Tuning a nanobody against a Bacillales N-acetyltransferase domain protein

A tyrosine on one of the target's strands lies where the nanobody's CDR2 and CDR3 loops meet, and both loops touch it. The target is an N-acetyltransferase domain-containing protein from Bacillales. All structures and binding effects here are computed estimates that experiments would have to confirm.

Target sequence: MVWQEKSLQPVEDLTLRQAEVDDLDMRIRLSVEAFGMSREDAQSMERSFEKEGNTNMLMIDVNGQTVGKIRVSQKDGQAWIYGFSILPEHQGKGIGRNVLRRVIKDQSSVGHSVHLEVETKNDHALGLYKAVGFQIVHSQDYYLYRL

Starting nanobody: QVQLVESGGGLVQAGDSLRLSCAASGRSISHKTMGWFRQALGKEREFVAVIMGHTGDTYYTDSVKGRFTISRDNAKNTVYLQMNSLKPEDTAVYYCARIADYLNADTGSGKLIPYWGQGTQVTVSS

Predicted starting complex, target first:
């Protein structure tokens, strides 16, 4: 069996766009619903991120509808993924895998390695990241991956 | 598990400076996202500052931006909050937190789990 690029099924009209002020309520919703933050903590943190121009925060649009967010922070040839979340009703549709591969492609084109941290007990997320091509480089209670 | 112990609080006058320390034990906090939160009497806890994991990017709530600086010393396994030009409205219990950013693109089931310290009181008199 030959591994092939076609294992990534396209998600129609998937766009990564810069977060804007109008996205604040959706970012709060994502932090509460996808991450399980208290609403008060989510509001406080997201409002502070909004005021910095938020150049590292991307919104995930599918068919013109915002369904998720991802922060991609770059430093010293590395791109670090934070706060990657998709609304529960849009999960399990391959959106996350497509977004990760898009981010990897974009960062690789400028010479950046891509990194993230995942909880060791999260077997589903670990399987997804391994399937996309991440490898474990450090292990404690949380794993660090790099490509 | 990580254990976080805050210190450096106290009673100061408006315009003074303080440096809070958050010493971590049990686990290294090198390259971990760490934050400071505060809770004034009768109010909800609010975000103050965060230093992101490996990138070291920092973010601040508006009311402290330009006055407070979050930093870390990996050799001492310690995070700092330098607080300058303190105001009476900065009076609060300050909590250090390790913010675990668990990423799950398909389920979104990652948790931002703050592991909290005990808190240190900062009181700013007018």
């Amino acid at each position: 069996m030959v591994w092939q690029e076609k294992s990534l099924q396209p998600v129609e009209d998937l766009t990564l766009r810069q977060a804007e002020v109008d996205d604040l309520d959706m970012r709060i919703r994502l932090s509460v619903e996808a991450f399980g933050m208290s609403r008060e903590d989510a509001q406080s943190m997201e409002r502070s991120f909004e005021k910095e121009g938020n150049t590292n925060m991307l919104m995930i649009d599918v068919n013109g509808q915002t369904v998720g967010k991802i922060r991609v922070s770059q430093k010293d040839g590395q791109a670090w993924i934070y706060g990657f979340s998709i609304l529960p009703e849009h999960q399990g549709k391959g959106i996350g895998r497509n977004v990760l591969r898009r981010v990897i492609k974009d960062q690789s084109s400028v010479g950046h390695s891509v990194h993230l941290e995942v909880e060791t007990k999260n077997d589903h997320a670990l399987g997804l990241y391994k399937a996309v091509g991440f490898q474990i480089v450090h292990s404690q209670d949380y794993y660090l991956y790099r490509l | 598990q990580v254990q976080l112990v805050e210190s450096g609080g106290g009673l100061v006058q408006a315009g003074d400076s303080l440096r809070l320390s958050c010493a971590a034990s049990g686990r290294s906090i090198s390259h971990k996202t760490m934050g400071w939160f505060r809770q004034a009497l009768g109010k909800e806890r609010e975000f103050v500052a965060v230093i992101m994991g490996h990138t070291g990017d920092t973010y601040y709530t508006d009311s402290v931006k330009g006055r407070f600086t979050i930093s870390r010393d990996n050799a001492k396994n310690t995070v700092y909050l330098q607080m300058n030009s303190l105001k009476p409205e900065d009076t609060a219990v300050y909590y250090c937190a390790r913010i675990a950013d668990y990423l799950n693109a398909d389920t979104g089931s990652g948790k931002l789990i703050p592991y909290w310290g005990q808190g240190t009181q900062v009181t700013v008199s007018s």

Numbering runs sequentially along each chain. Every edit is in the nanobody, and each mutant is compared with the parent, the best design so far.

What does L103N do in CDR3? Predicted binding is about the same, so the parent stays. Asparagine keeps leucine's contacts with target F84 and Y129 and adds hydrogen bonds to the backbone of target G83, F84 and E117. The cost of pulling a polar amide out of water may offset those bonds.

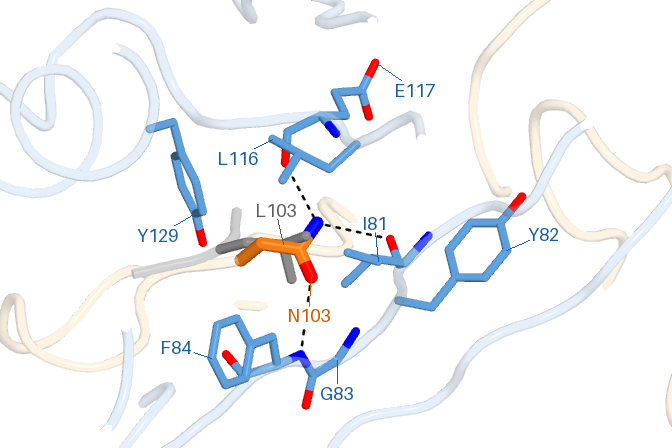
L103N near target G83, F84, E117 and Y129, with the old side chain gray, the new one orange and target residues blue. In every panel, a dashed line is a polar contact in that particular model; the discussion ignores those that don't recur across predictions.

How does D57T+Y102H, spanning CDR2 and CDR3, fare? It is predicted to bind much like the parent and is set aside. Position 57 hardly engages the target in either form. Histidine gives up the tyrosine's packing on target E119 and Y142 and its hydrogen bond to Y142. The contacts do not explain why this costs so little.

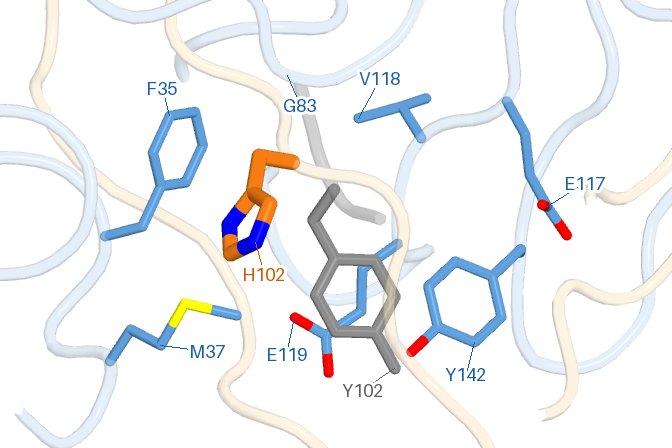
Y102H with target F35, E119 and Y142.

What follows from L103A+Y115V, both in CDR3? This mutant is predicted to bind more tightly and becomes the parent. Alanine trades packing on target F84 for L116, still touches Y129, and forms a backbone hydrogen bond with target E117. Valine loses the tyrosine's hydrogen bond to target Y142, while nanobody R98 switches from target E117 to Y142. A smaller residue at 103 may let the loop approach the strand, but neither edit can be credited alone.

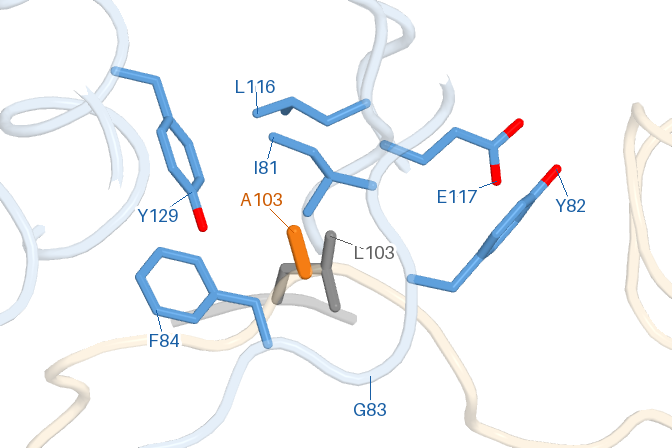
L103A among target F84, L116, E117 and Y129.

What about A103I? It is predicted to bind more weakly, so alanine stays. Isoleucine adds packing on target I81 and F84, but the backbone bond to target E117 disappears. Its branched bulk may hold the loop away from that strand.

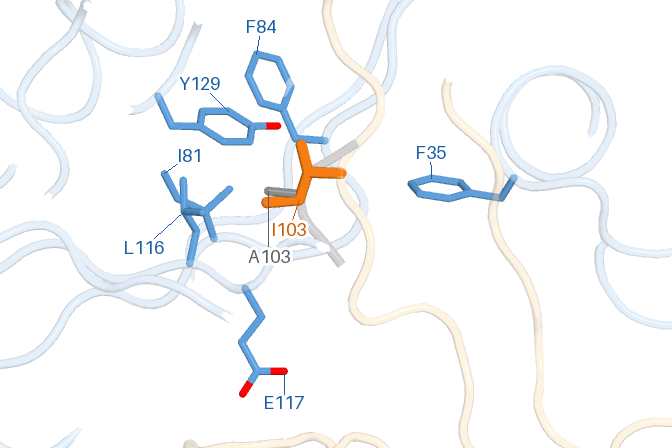
A103I beside target I81, F84, L116 and E117.

Does R27Y in CDR1 change anything? Predicted binding holds level, and the edit is not kept. Tyrosine lies against target Q140 and D141 as arginine does, but cannot form the salt bridge to D141, suggesting that this charge pair is dispensable.

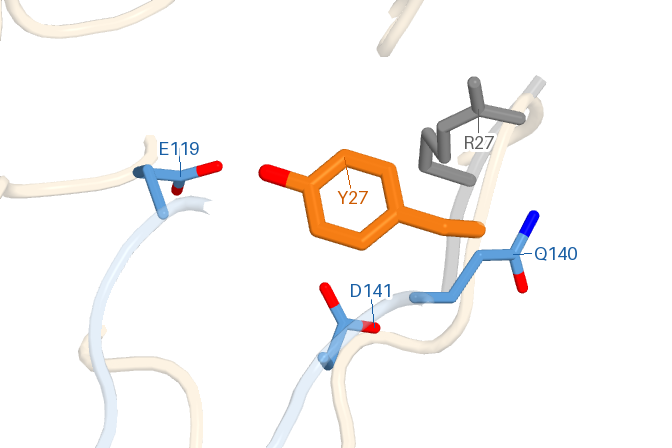
R27Y next to target Q140 and D141.

How does T55I in CDR2 turn out? The mutant is predicted to bind more tightly and takes over as parent. Threonine touches target S73 and K75, whereas isoleucine rests on K75 and W80, and its backbone hydrogen bond moves from target K75 to Y82. A larger nonpolar group plausibly suits the tryptophan ring and the lysine's hydrocarbon stem.

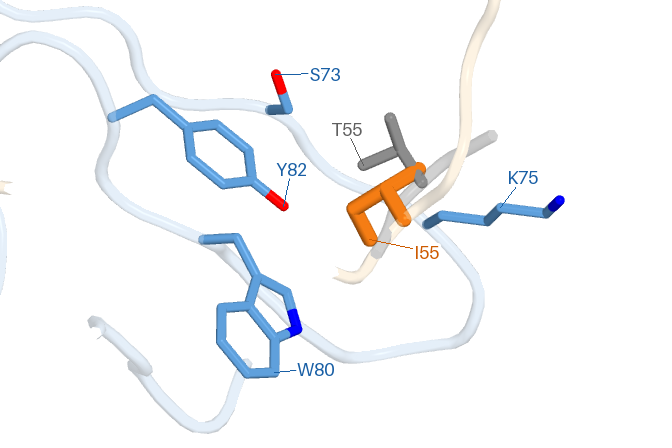
T55I with target S73, K75, W80 and Y82.

What is the effect of S28T in CDR1? Little change in binding is predicted, and the parent stands. Both residues only graze target Q140, leaving the added methyl group little to do.

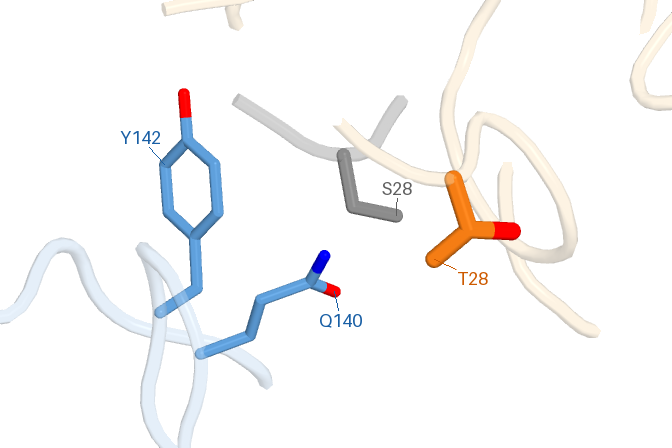
S28T near target Q140 and Y142.

Where does N104F in CDR3 lead? Predicted binding is again similar, so asparagine remains. It hydrogen-bonds to target A34, F84 and N122 and touches F35, while phenylalanine merely brushes target F84, N122 and Y129. A new bond from nanobody T107 to target Q91 may partly compensate.

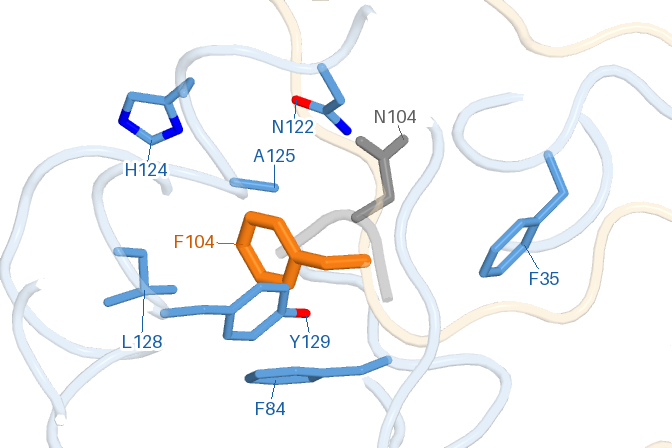
N104F among target F35, F84, N122 and Y129.

What happens with G26S+A105G, in CDR1 and CDR3? The pair is predicted to match the parent and is not adopted. Position 26 has no lasting target contact either way. Glycine at 105 loses alanine's packing on target F84 and I86, but keeps the backbone bond to F84 and adds one to I86, perhaps an even trade.

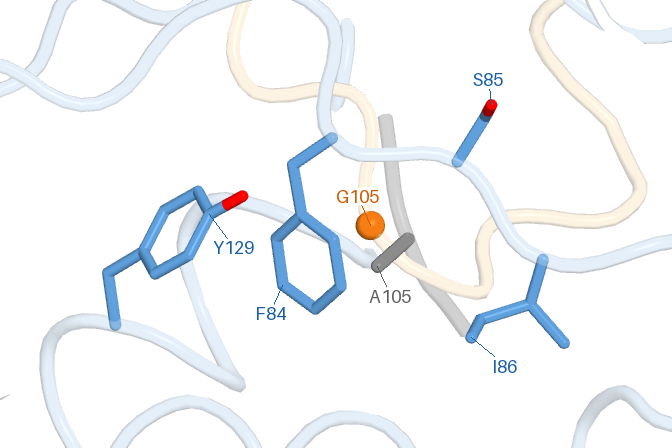
A105G alongside target F84, S85 and I86.

How does A103L, which restores the starting residue, compare? Binding is predicted to stay about level, and alanine is retained. Leucine turns to target A34 and F35, giving up alanine's contacts with target F84, E117 and Y129. Small size is therefore apparently not essential here.

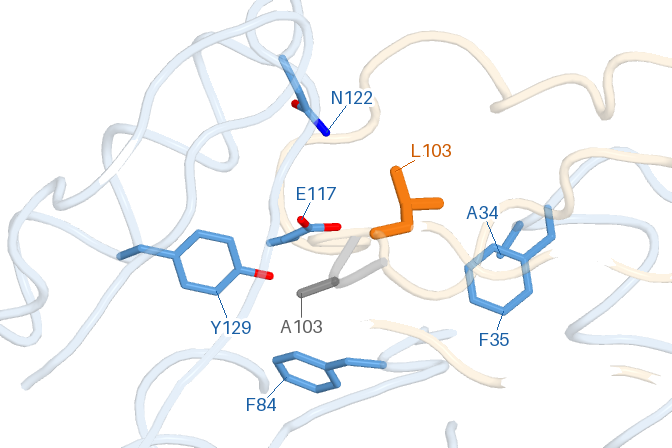
A103L with target A34, F35, E117 and Y129.

What does I99T in CDR3 bring? This mutant is predicted to bind more weakly and is dropped. Isoleucine sits against M45 on a target helix, while the shorter, polar threonine finds no steady partner. The lost hydrophobic contact is a likely cause, though the backbone bond between nanobody A103 and target E117 also goes.

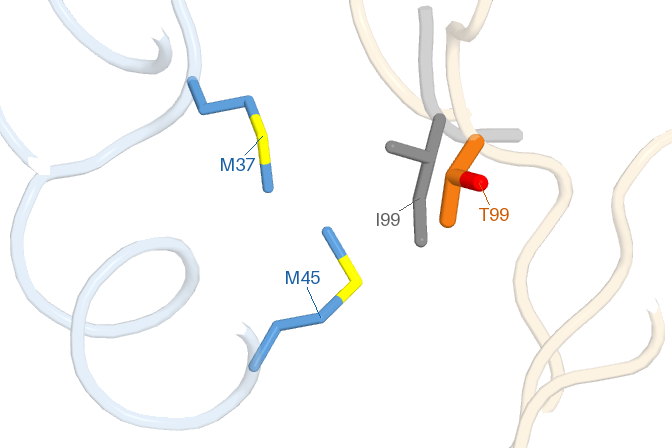
I99T near target M37 and M45.

How do the neighboring edits A103I+N104D behave? Together they are predicted to bind more weakly, leaving the parent in place. Position 103 keeps only its backbone bond to target Y129, and aspartate exchanges asparagine's hydrogen bonds for contact with target A125. This agrees with A103I alone, but the aspartate's share is unknown.

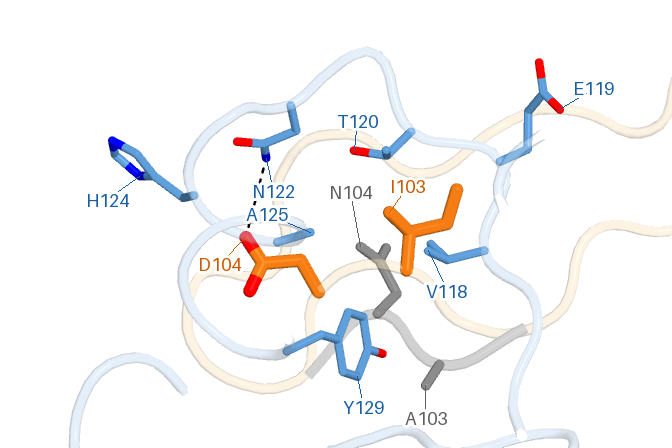
A103I+N104D near target N122, A125 and Y129, with the old binder laid onto the new pose.

Does L112F in CDR3 make a difference? No clear shift in binding is predicted, so leucine stays. Its contact with target E119 gives way to phenylalanine's contact with target Y142, seemingly of similar worth.

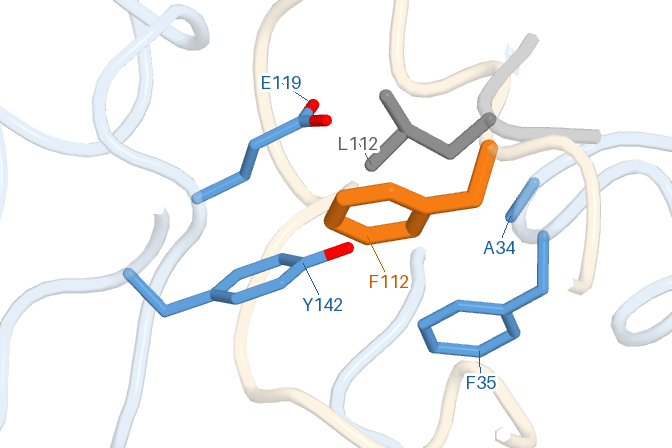
L112F with target E119 and Y142.

What comes of A103V? It is predicted to bind about as tightly as the parent and is not carried forward. Valine still touches target F84 but lacks alanine's backbone bonds to target E117 and Y129. Since valine is also branched, neither branching nor the missing E117 bond fully explains isoleucine's penalty.

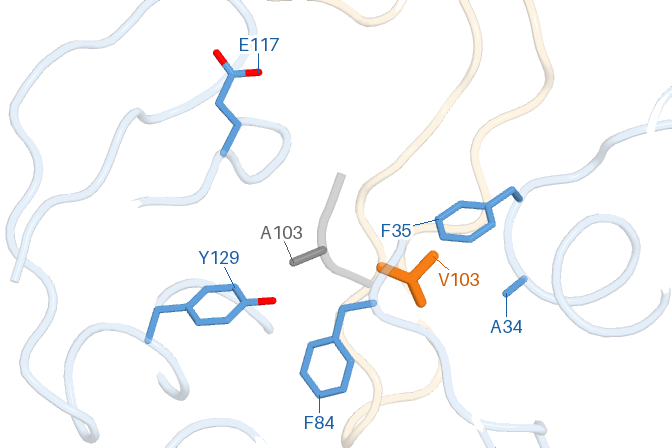
A103V beside target F84, E117 and Y129.

How does Y59I+P114F, in CDR2 and CDR3, perform? It is predicted to bind more tightly and becomes the parent. Isoleucine keeps the tyrosine's contacts with target F49 and E52 and swaps N54 for S48. Proline touches target G36 and M37, while phenylalanine rests on M37 alone, and aromatic rings generally pair well with methionine. The pose also shifts, bringing nanobody F37 onto target M45 and nanobody M52 onto target Y82. Better nonpolar packing may explain the gain, which cannot be divided between the edits.

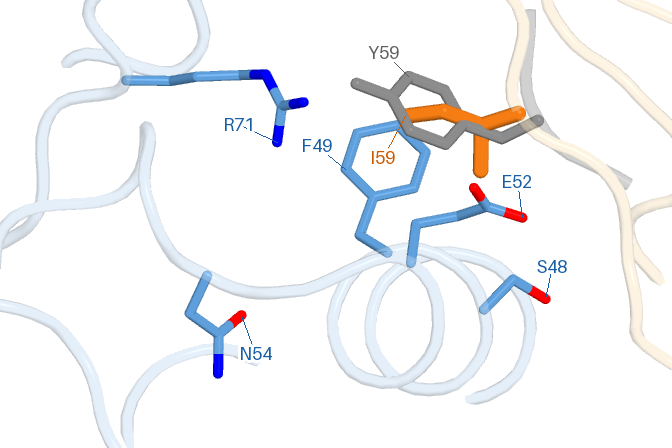
Y59I among target S48, F49, E52 and N54.

What results from R98L+A103V in CDR3? The mutant is predicted to bind more weakly, and neither edit is kept. Leucine loses arginine's salt bridge to target E117 and finds no replacement. Valine keeps the contacts with target L116 and E117 and adds F84, but loses the backbone bond to target Y129. A103V was neutral in an earlier parent, which points toward R98L without isolating it.

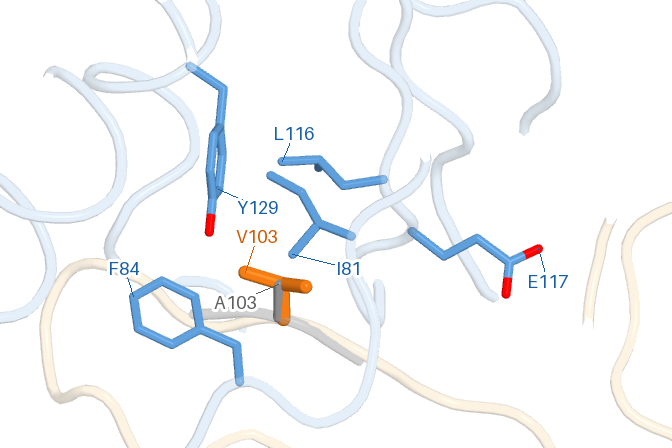
A103V with target F84, L116, E117 and Y129.

What does G53S do in CDR2? It is predicted to bind more tightly and is adopted. Glycine scarcely reaches target Y82, whereas serine makes a backbone hydrogen bond with it, possibly helped by a less flexible loop. Nanobody R98 loses its salt bridge to target E117 here, so that bridge alone is unlikely to explain the previous result.

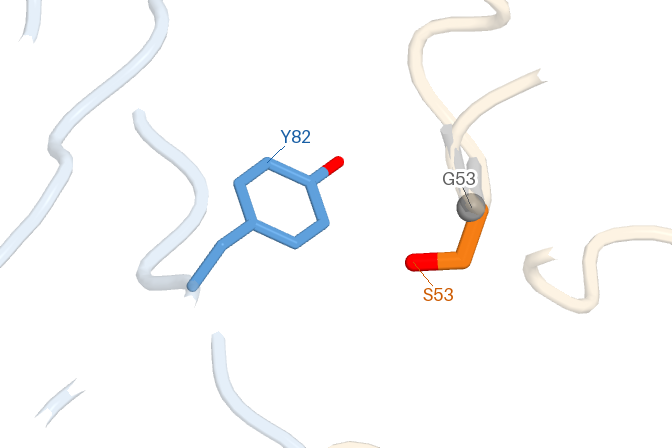
G53S beside target Y82.

The best design overall carries G53S+T55I+Y59I+L103A+P114F+Y115V. It is predicted to bind far more tightly than the starting nanobody, with a confidently modelled interface.

Final sequence: QVQLVESGGGLVQAGDSLRLSCAASGRSISHKTMGWFRQALGKEREFVAVIMSHIGDTIYTDSVKGRFTISRDNAKNTVYLQMNSLKPEDTAVYYCARIADYANADTGSGKLIFVWGQGTQVTVSS

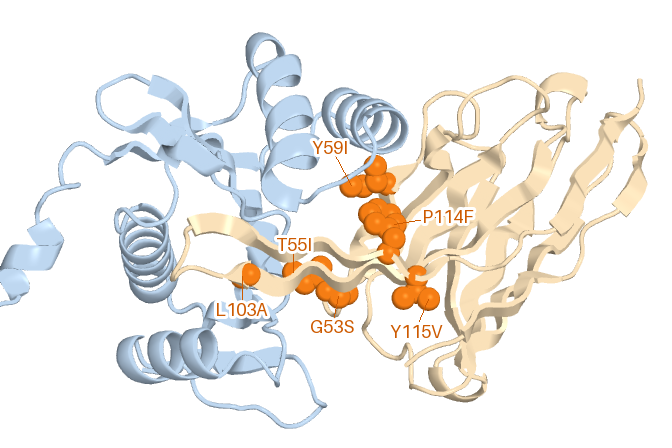
The final complex, with the target pale blue, the nanobody pale orange and side chains that differ from the start as orange spheres.

The predictions favor a CDR2 fitted to target K75, W80 and Y82, with serine at 53 and nonpolar isoleucine at 55, each supported by a single edit. They also favor hydrophobic cover for target M37, M45 and F49, supplied by nanobody F37, F47, V50, I59, L112 and F114, although I59 and F114 are supported only as a pair. In CDR3, alanine at 103, introduced together with V115, makes backbone bonds to target E117 and Y129, though leucine and valine are tolerated. Charged nanobody residues complete the modelled interface, with K32, R45, D62 and K65 pairing with target E117, D41, K51 and E52, respectively.

The predictions argue against isoleucine at 103, threonine in place of the hydrophobic I99 and, less certainly, leucine in place of R98. New aromatic rings at 27, 104 or 112 bring no predicted gain, and neither do the extra hydrogen bonds of asparagine at 103.